The surface that the binder covers is mostly greasy: leucines, prolines, a valine, a phenylalanine and a methionine, broken up by glycines, glutamines and exposed stretches of backbone. It belongs to an Alkaline proteinase inhibitor/Outer membrane lipoprotein Omp19 domain-containing protein from Hyphomicrobiales. The structures and the binding outcomes described here are all computed predictions; none has been measured.

Target: MVGSIMAGWAAAGSAAAQSTPPAAAEKLPEKMSGDAIKAAWFDGRPFTALSPDGTGFVMTFTPDGKSSRKPTEKKKGLTSATGFWRAIAEGYCSRWSGQNREKCFNVRPGPDKDTVVVRFGQQMMATWKR

Starting binder, 64 residues: MKYKYLIYLLNKDEDPNISLEELRRKGNFLREIETNDVKEAFKAAREAQKKNPGKQVVLVFLRA

Predicted starting complex, target first:
């Protein structure tokens, strides 16, 4: 009674390089420069952000390097915050109150003309809509 | 029109600030999502994270 199966996986695993995606060597939309981000978003007018956990914020980034956010709905654990930002050549960095270190993000055109995707590396962190 | 999202797993010690090409080499592709609603993509990423607590989940936006 020895049914050891050693031979099966070799054929399946190695043949299936990447059944998909693509090759889609599909280009990501280009990163916005820090100057473009400032001009379009960091002028003190509020915009909305949707985060991956499904929560929304109204956010304001002002030309003096300050930021604020306020939840769009009342939920446990959601609080307003303030912080600082600075532009970099191909993105921006920010630090919210309570954080010890800033994080730097890239921003790319999003699914709609009035939407951008904010990313840490390849990771979507939020969408912004104005 | 639908938009396309990819979900990858990446080891926690890998830097997610890498090109998509490098992500394909270093990460494990889980699935593709086509939807008009970004909330659906975010939800799928959260569910993938729950199932893979030892990894970092990387959600990538591509146009359809």
């Amino acid at each position: 009674m020895v049914g050891s199966i050693m031979a099966g996986w070799a054929a399946a695993g190695s043949a299936a390089a990447q059944s998909t995606p693509p090759a889609a060597a599909e280009k990501l939309p280009e990163k916005m420069s820090g100057d473009a981000i400032k001009a379009a978003w960091f002028d003190g007018r509020p915009f909305t952000a949707l985060s991956p956990d499904g929560t929304g914020f109204v956010m304001t980034f002002t030309p003096d390097g300050k930021s604020s956010r306020k939840p769009t709905e009342k939920k446990k654990g959601l609080t307003s915050a303030t912080g600082f930002w600075r532009a970099i050549a191909e993105g921006y960095c920010s630090r919210w109150s309570g954080q010890n270190r800033e994080k730097c993000f890239n921003v790319r055109p999003g699914p709609d003309k009035d939407t951008v995707v904010v990313r840490f590396g390849q990771q979507m962190m939020a969408t912004w809509k104005r | 029109m639908k938009y396309k999202y990819l979900i990858y797993l990446l080891n926690k010690d890998e830097d997610p600030n890498i090109s998509l090409e490098e992500l394909r080499r270093k990460g494990n592709f889980l699935r593709e999502i086509e939807t008009n609603d970004v909330k659906e993509a975010f939800k799928a990423a959260r569910e993938a994270q729950k199932k893979n607590p030892g990894k970092q989940v990387v959600l990538v936006f591509l146009r359809a």

In the starting model, the binder's Phe42 sits at the center of its second helix's contact, against the target's Leu50, Ser51, Pro52 and Met124. Beside it, Arg46 hydrogen-bonds to the backbone of Pro52 and rests on Asp53. The binder's third strand runs along the target's Gln122 to Met124, with Leu59 against Met124 and Phe61 reaching Gly110, Pro111 and Val117. Tyr3 also meets Pro111, while the loop from Pro16 to Ile18 covers Phe120 to Gln122.

Each step edits the best design so far, called the parent. An edited design replaces the parent only if it is predicted to bind better.

## Step 1: Y3W and K39T

In our computational screen, Y3W with K39T is predicted to leave binding about unchanged, so the parent stays. The binder's Tyr3, on the first strand, uses its side chain to hydrogen-bond to the backbone of Pro111 and also leans on that proline. Trp3 keeps only the second contact. On the second helix, Thr39 reaches Leu50 less well than Lys39 does. Perhaps the aromatic surface kept at position 3 makes up for the lost hydrogen bond.

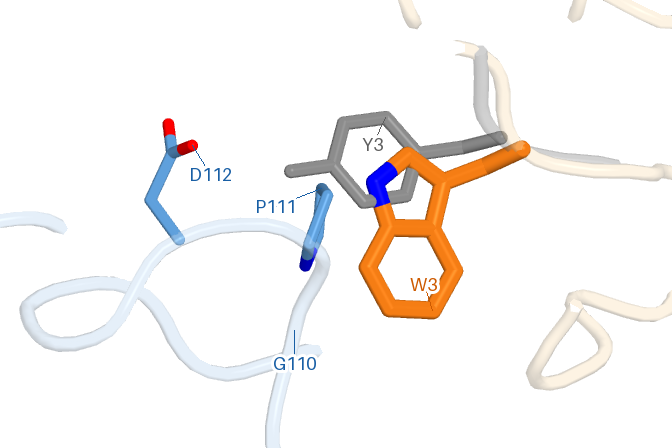
Y3W, with the old side chain in gray, the new one in orange and the target's Gly110, Pro111 and Asp112 in blue. Here and below, any dashes link polar atoms that lie close in one sampled model; the text counts only contacts that most of the models share.

## Step 2: I18A and L59I

With I18A and L59I applied, binding to the target is presumably maintained, at about the parent's level, and the parent stays. Ala18, in the loop, keeps the backbone hydrogen bond to Gln122. Ile59, on the third strand, still pairs with Met124 through the backbone and touches its side chain, adding Pro52 but losing a backbone hydrogen bond to Gln123. The binder also shifts in the model. Ile is as greasy as Leu, which may be why the change is tolerated.

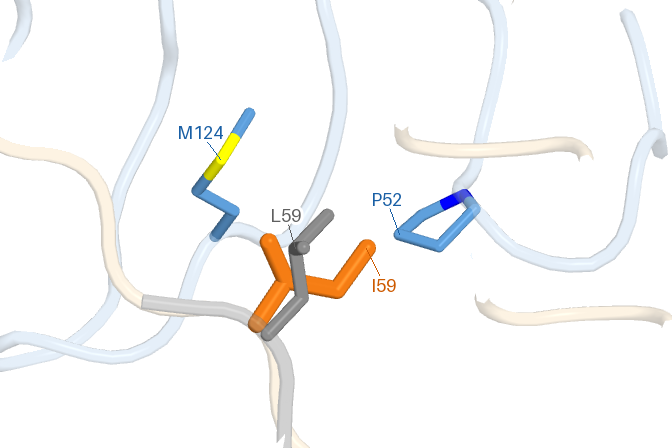
L59I beside the target's Pro52 and Met124, with the old binder laid onto the new pose.

## Step 3: F42R and L62E

It is the F42R, L62E variant whose binding is assessed here, and that binding is predicted to be far weaker than the parent's, which stays. Phe42 fills the greasy area around Leu50, Pro52 and Met124, and Leu62 rests on Leu28. The edited design gives no trustworthy arrangement, so its new contacts cannot be read. Placing charge against greasy surface is a likely problem, though the two edits cannot be separated.

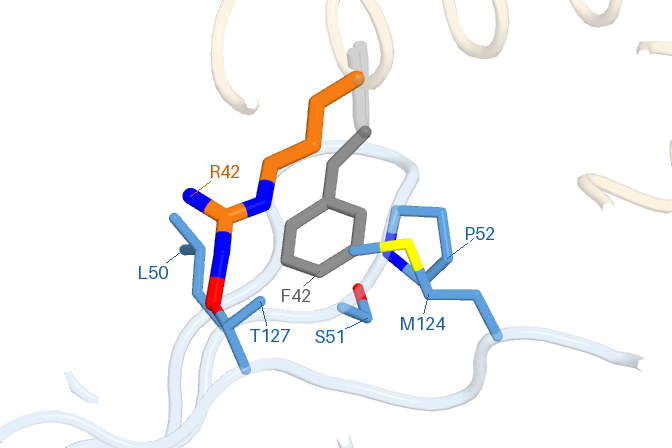
F42R, with the target's Leu50, Ser51, Pro52, Met124 and Thr127.

## Step 4: F42Q

In our computational screen, F42Q alone is predicted to weaken binding, and the parent stays. This step isolates position 42. Gln is uncharged but polar, and it lacks the aromatic ring that Phe42 sets against Leu50, Ser51, Pro52 and Met124. Once more the model settles on no reliable pose. The likely reason is that a polar side chain is a poor match for this greasy surface.

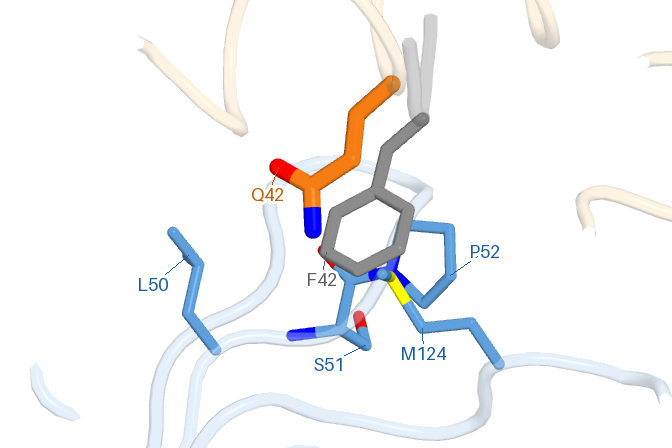
F42Q, with the target's Leu50, Ser51, Pro52 and Met124.

## Step 5: R24E and L62A

With R24E and L62A applied, binding to the target is presumably enhanced, and both edits enter the parent. Arg24, on the first helix, lies at the edge of the interface near Pro22 to Glu26; Glu24 makes only light contact with Ser19, Thr20 and Pro21. Ala62 merely brushes Leu28, where Leu62 rested firmly. The binder shifts, bringing Leu20 against Gln122 but giving up contacts from Pro16 and Asn17. These changes do not clearly explain the gain, nor show which edit matters.

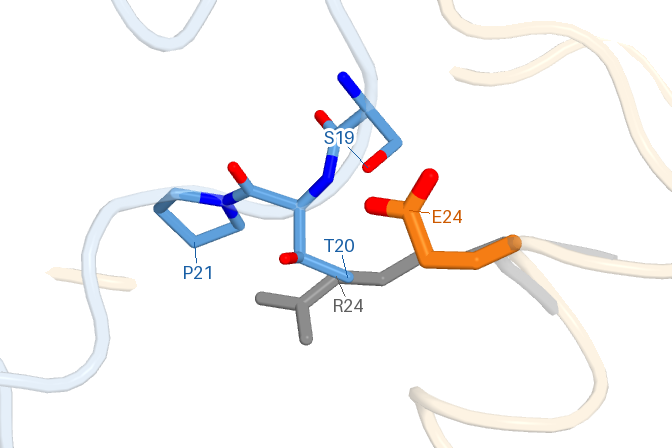
R24E near the target's Ser19, Thr20 and Pro21, with the old binder laid onto the new pose.

## Step 6: P16K and L59F

It is the P16K, L59F variant that is assessed here, and its binding is predicted to be far weaker than that of the parent, which is kept. Pro16 lies lightly against Phe120, while Leu59 touches Met124 and hydrogen-bonds through its backbone to Gln123 and Met124. No dependable pose emerges for the edited pair. Phe59 is greasy but bulkier than Leu, so size may be a problem; Lys16 could equally be to blame.

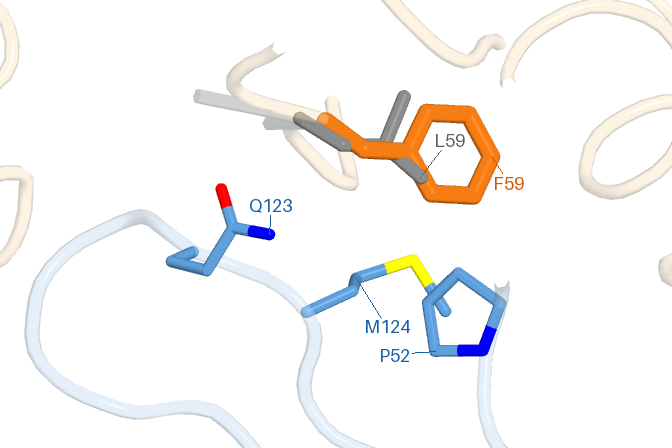
L59F, with the target's Pro52, Gln123 and Met124.

## Step 7: I18N and E32S

In our computational screen, I18N with E32S is predicted to weaken binding, and the parent stays. Residue 18 grazes Gln122 before and after, and residue 32, on the second strand, has no steady contact either way. The binder shifts: Asn17, Glu24 and Phe29 gain contacts, while Leu20 leaves Gln122 and Leu59 loses its backbone hydrogen bond to Gln123. The polar Asn may suit position 18 less well than Ile, but the direct contacts do not settle it.

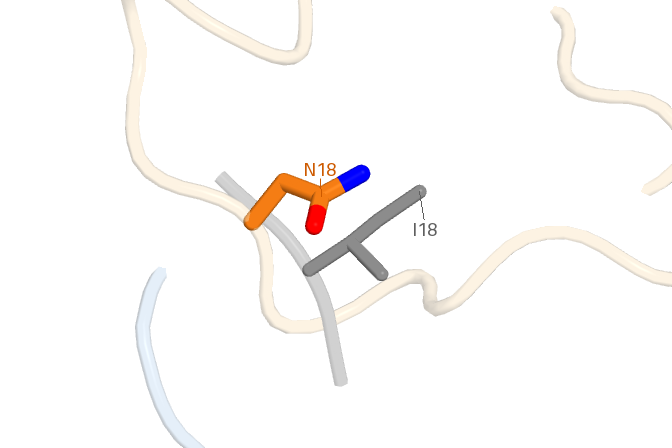
I18N, where no target residue is close enough to be drawn.

## Step 8: L59D, V60A and A64G

With L59D, V60A and A64G applied, binding to the target is presumably much reduced, and the parent stays. Leu59 is the strand residue set against Met124, and its neighbor Val60 touches Gln122; Ala64, at the chain's end, has no steady contact. The edited design yields no pose worth reading. A negative charge in place of Leu59's greasy side chain is the most plausible cause, though the three edits are tested only together.

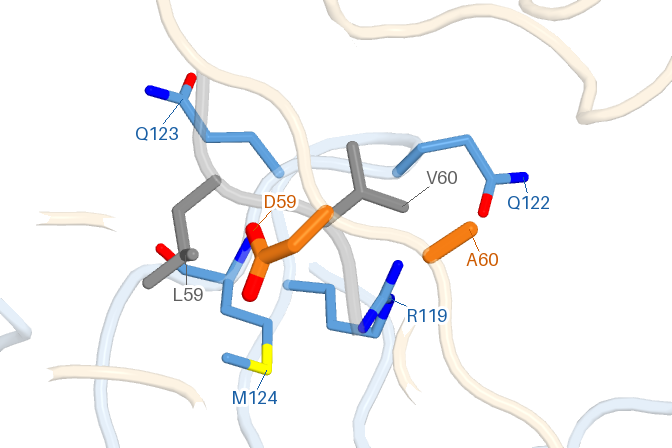
L59D and V60A, with the target's Arg119, Gln122, Gln123 and Met124.

## Step 9: K4P and A62T

It is the K4P, A62T variant that is assessed here, and its binding is predicted to be stronger than the parent's, so both edits are carried forward. Residue 4, on the first strand, has no steady contact with either side chain. Thr62 lightly touches Ala24, Lys27 and Leu28, where Ala62 reached only Leu28. The binder shifts, and Pro16, Leu20 and Leu23 gain contacts with Phe120, Leu28 and Gln122, while Tyr3 loses a hydrogen bond to the backbone of Gly110. The added greasy contact may help, but neither edit can claim the gain.

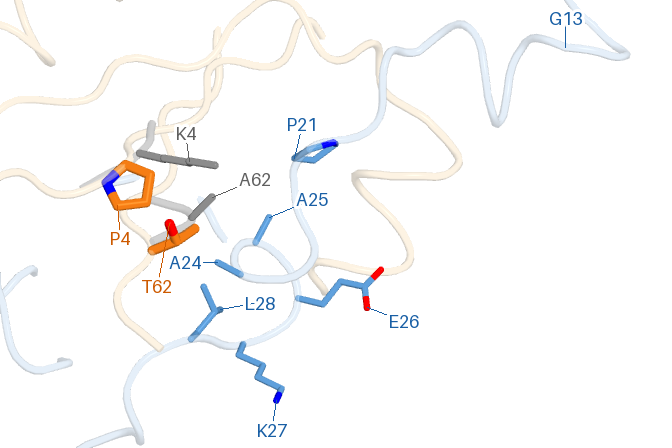
A62T and K4P, with the target's Gly13, Pro21, Ala24, Ala25, Glu26, Lys27 and Leu28.

## Step 10: F61L

In our computational screen, F61L is predicted to weaken binding, and the parent stays. Phe61, on the third strand, spans Pro29, Gly110, Pro111, Val117 and Met124. Leu61 keeps only Met124, and contacts from Leu20, Leu23 and Val58 disappear as the binder shifts. With a single edit, the inference is fairly clean: Leu is greasy too, but it is smaller and has no aromatic ring with which to cover this wide patch.

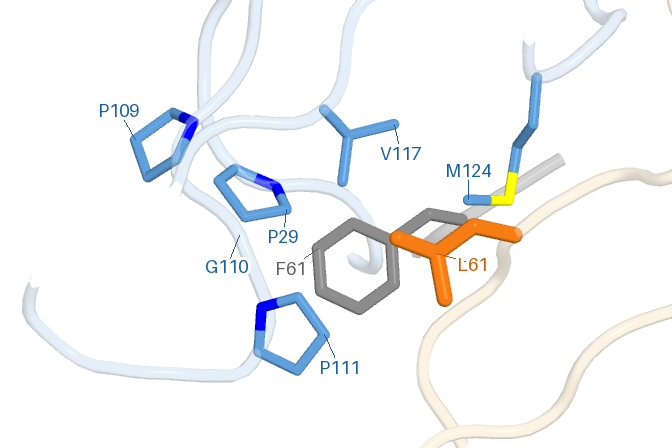
F61L, with the target's Pro29, Pro109, Gly110, Pro111, Val117 and Met124.

## Step 11: F42M and R63Y

With F42M and R63Y applied, binding to the target is presumably much reduced, and the parent stays. Phe42 holds its usual place against Leu50, Ser51, Pro52 and Met124. Arg63, near the chain's end, rests on Pro29 and hydrogen-bonds through its side chain to the backbone of Gly110. The edited design has no reliable pose. Met is greasy but not aromatic, and Tyr lacks Arg's positive charge; either loss could contribute.

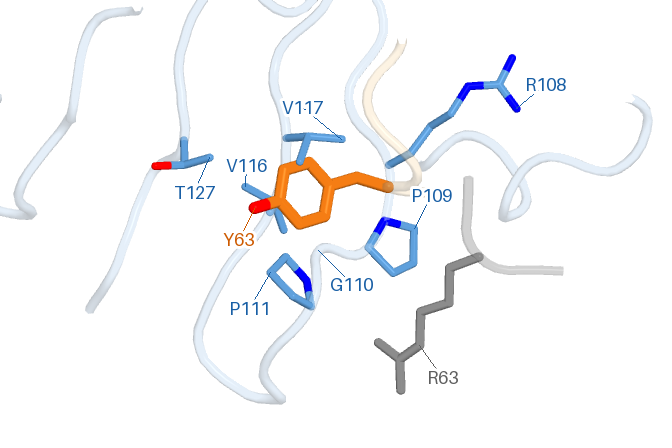
R63Y laid onto the earlier design's pose, with the target's Arg108, Pro109, Gly110, Pro111, Val116, Val117 and Thr127.

## Step 12: N17F and E32M

It is the N17F, E32M variant that is assessed here, and its binding is predicted to be on par with that of the parent, which stays. Asn17 touches Phe120 and hydrogen-bonds through its side chain to the backbone of Gly121. Phe17 gives up that bond but lies against both residues, and Met32 just reaches Pro22. Elsewhere, Val38 and Phe42 gain contacts while Pro16, Val58 and Val60 lose some. Greasy contact may be replacing the lost hydrogen bond.

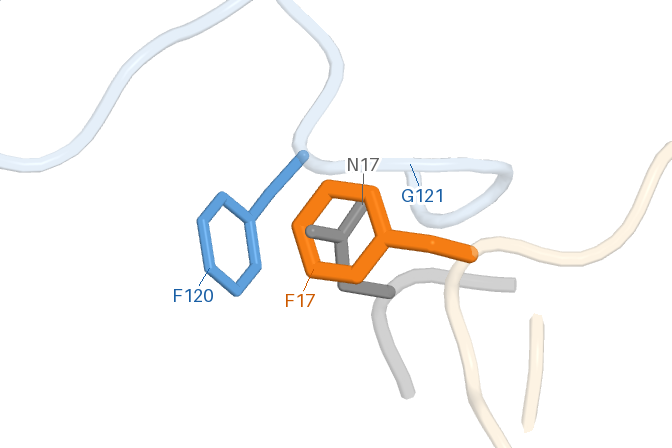
N17F, with the target's Phe120 and Gly121.

## Step 13: E24L and K39L

In our computational screen, E24L with K39L is predicted to weaken binding, and the parent stays. Glu24 rests on Pro21, whereas Leu24 only skims Ala25 and Glu26. Residue 39 stays against Leu50 as either Lys or Leu. Leu6 and Phe29 even gain contact with Pro22, so the contact list does not explain the loss well. Both edits remove a charge, which may matter, but their effects cannot be told apart.

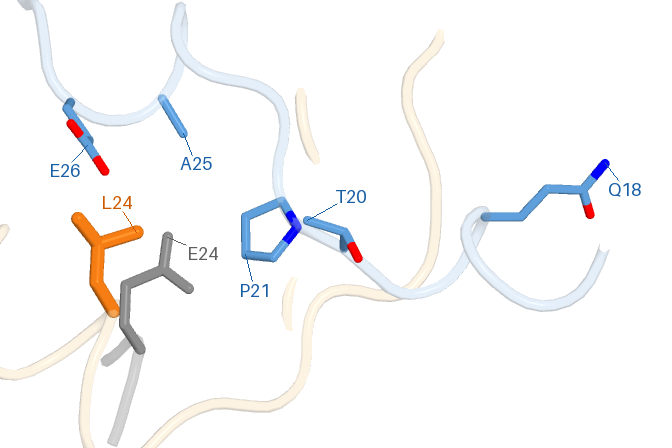
E24L, with the target's Gln18, Thr20, Pro21, Ala25 and Glu26.

## Step 14: R63K

With R63K applied, binding to the target is presumably enhanced, and the edit joins the parent. Arg63 rests on Pro29 and hydrogen-bonds to the backbone of Gly110. Lys63 loses both contacts and instead pairs, backbone to backbone, with the target's Lys27. Since this is the only edit, the predicted gain belongs to it. Lys keeps the positive charge, but the contacts alone do not show why it should do better than Arg.

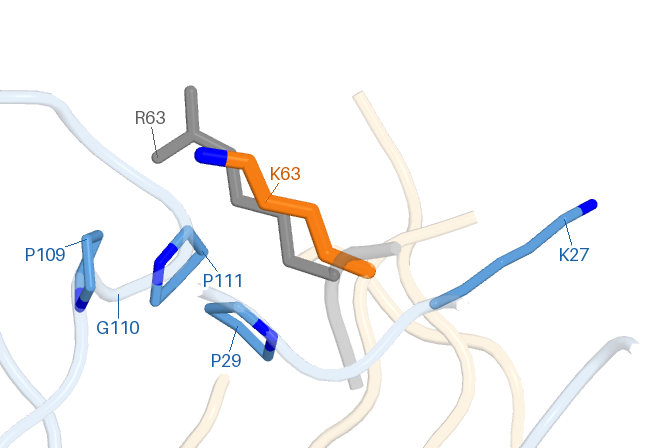
R63K, with the target's Lys27, Pro29, Pro109, Gly110 and Pro111.

## Step 15: E24Q and R46K

It is the E24Q, R46K variant that is assessed here, and its binding is predicted to be far weaker than that of the parent, which stays. Arg46, on the second helix, hydrogen-bonds to the backbone of Pro52 and rests on Asp53; Lys46 holds no steady contact. Gln24 only grazes Ala25 and Glu26. Losing the contact between the positive Arg46 and the negative Asp53 is a likely contributor, although E24Q may share the blame.

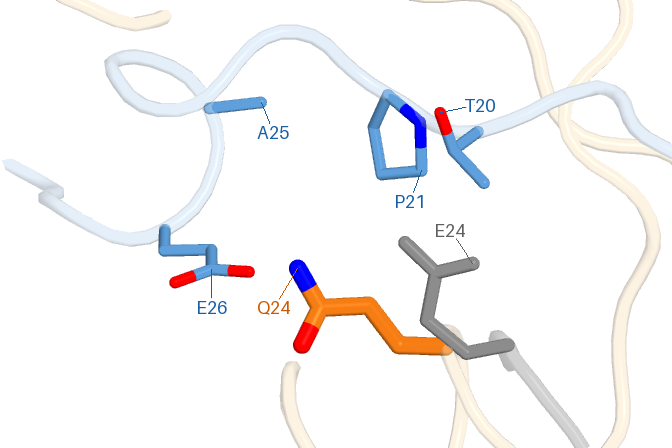
E24Q, with the target's Thr20, Pro21, Ala25 and Glu26.

## Step 16: N17D, V57A and V58I

In our computational screen, N17D, V57A and V58I together are predicted to strengthen binding, and all three enter the parent. Asp17 still touches Phe120 but loses the hydrogen bond to Gly121. Ala57 only grazes Gln123, where Val57 made a backbone hydrogen bond. Ile58, slightly larger than Val, stays on Gln122 and Gln123. Phe42 gains Ala126 and Lys63 gains Leu28, while Val60 and Phe61 each lose a contact. The contacts do not single out a cause.

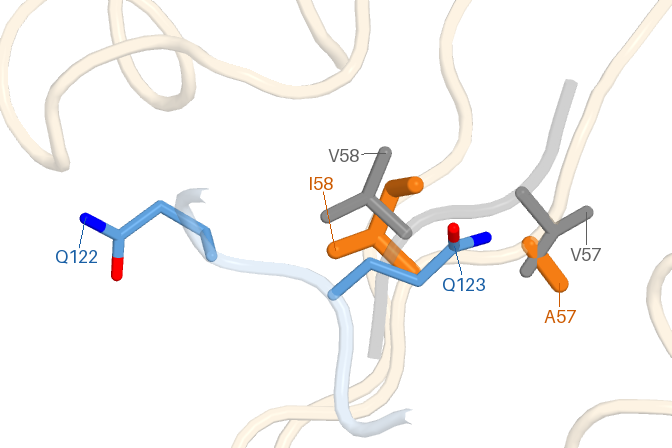
V58I and V57A, with the target's Gln122 and Gln123.

## The final design

The parent after this step is the best design of the series, and it is predicted to bind far better than the starting one. It carries R24E, L62T, K4P, R63K, N17D, V57A and V58I.

Final binder: MKYPYLIYLLNKDEDPDISLEELERKGNFLREIETNDVKEAFKAAREAQKKNPGKQAILVFTKA

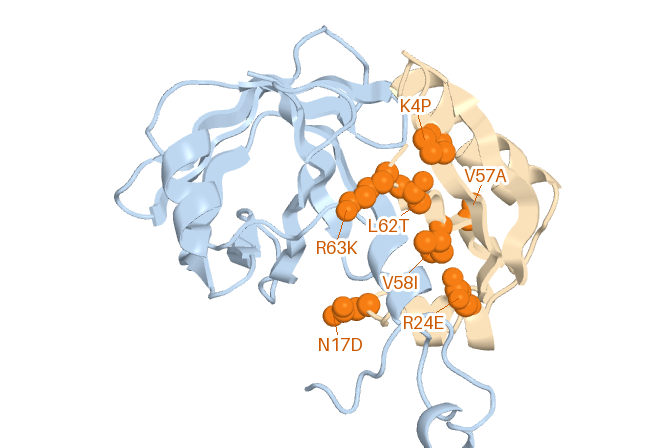
The whole final complex, with the target in pale blue, the binder in pale orange and the side chains that differ from the start as orange spheres.

## What this target wants from a binder

The predictions favor a large aromatic at two positions. Phe42 covers Leu50, Pro52 and Met124, and Gln alone costs predicted binding there; Arg and Met also fare badly, though each is tested with a second edit. Phe61 covers Pro29, Pro111 and Val117, where Leu is too small a substitute. At position 3, Tyr and Trp appear interchangeable.

Position 59, against Met124, favors a greasy side chain of moderate size. Leu and Ile seem to serve, while Asp and Phe appear in designs that fare much worse, always with other edits. Arg46 is best kept beside Pro52 and Asp53, though its replacement by Lys is never tested alone. Lys is the favored choice at position 63, near Lys27 to Pro29, on the evidence of a single edit.

The edges are more forgiving. Position 17 accepts Asn, Phe or Asp, and position 62 does not need its original Leu. Glu at position 24 appears in the better designs, but that lesson rests on combined edits and remains tentative. Above all, the predictions advise against putting polar or charged side chains at position 42, and against a charge at position 59, where the target's surface is greasy.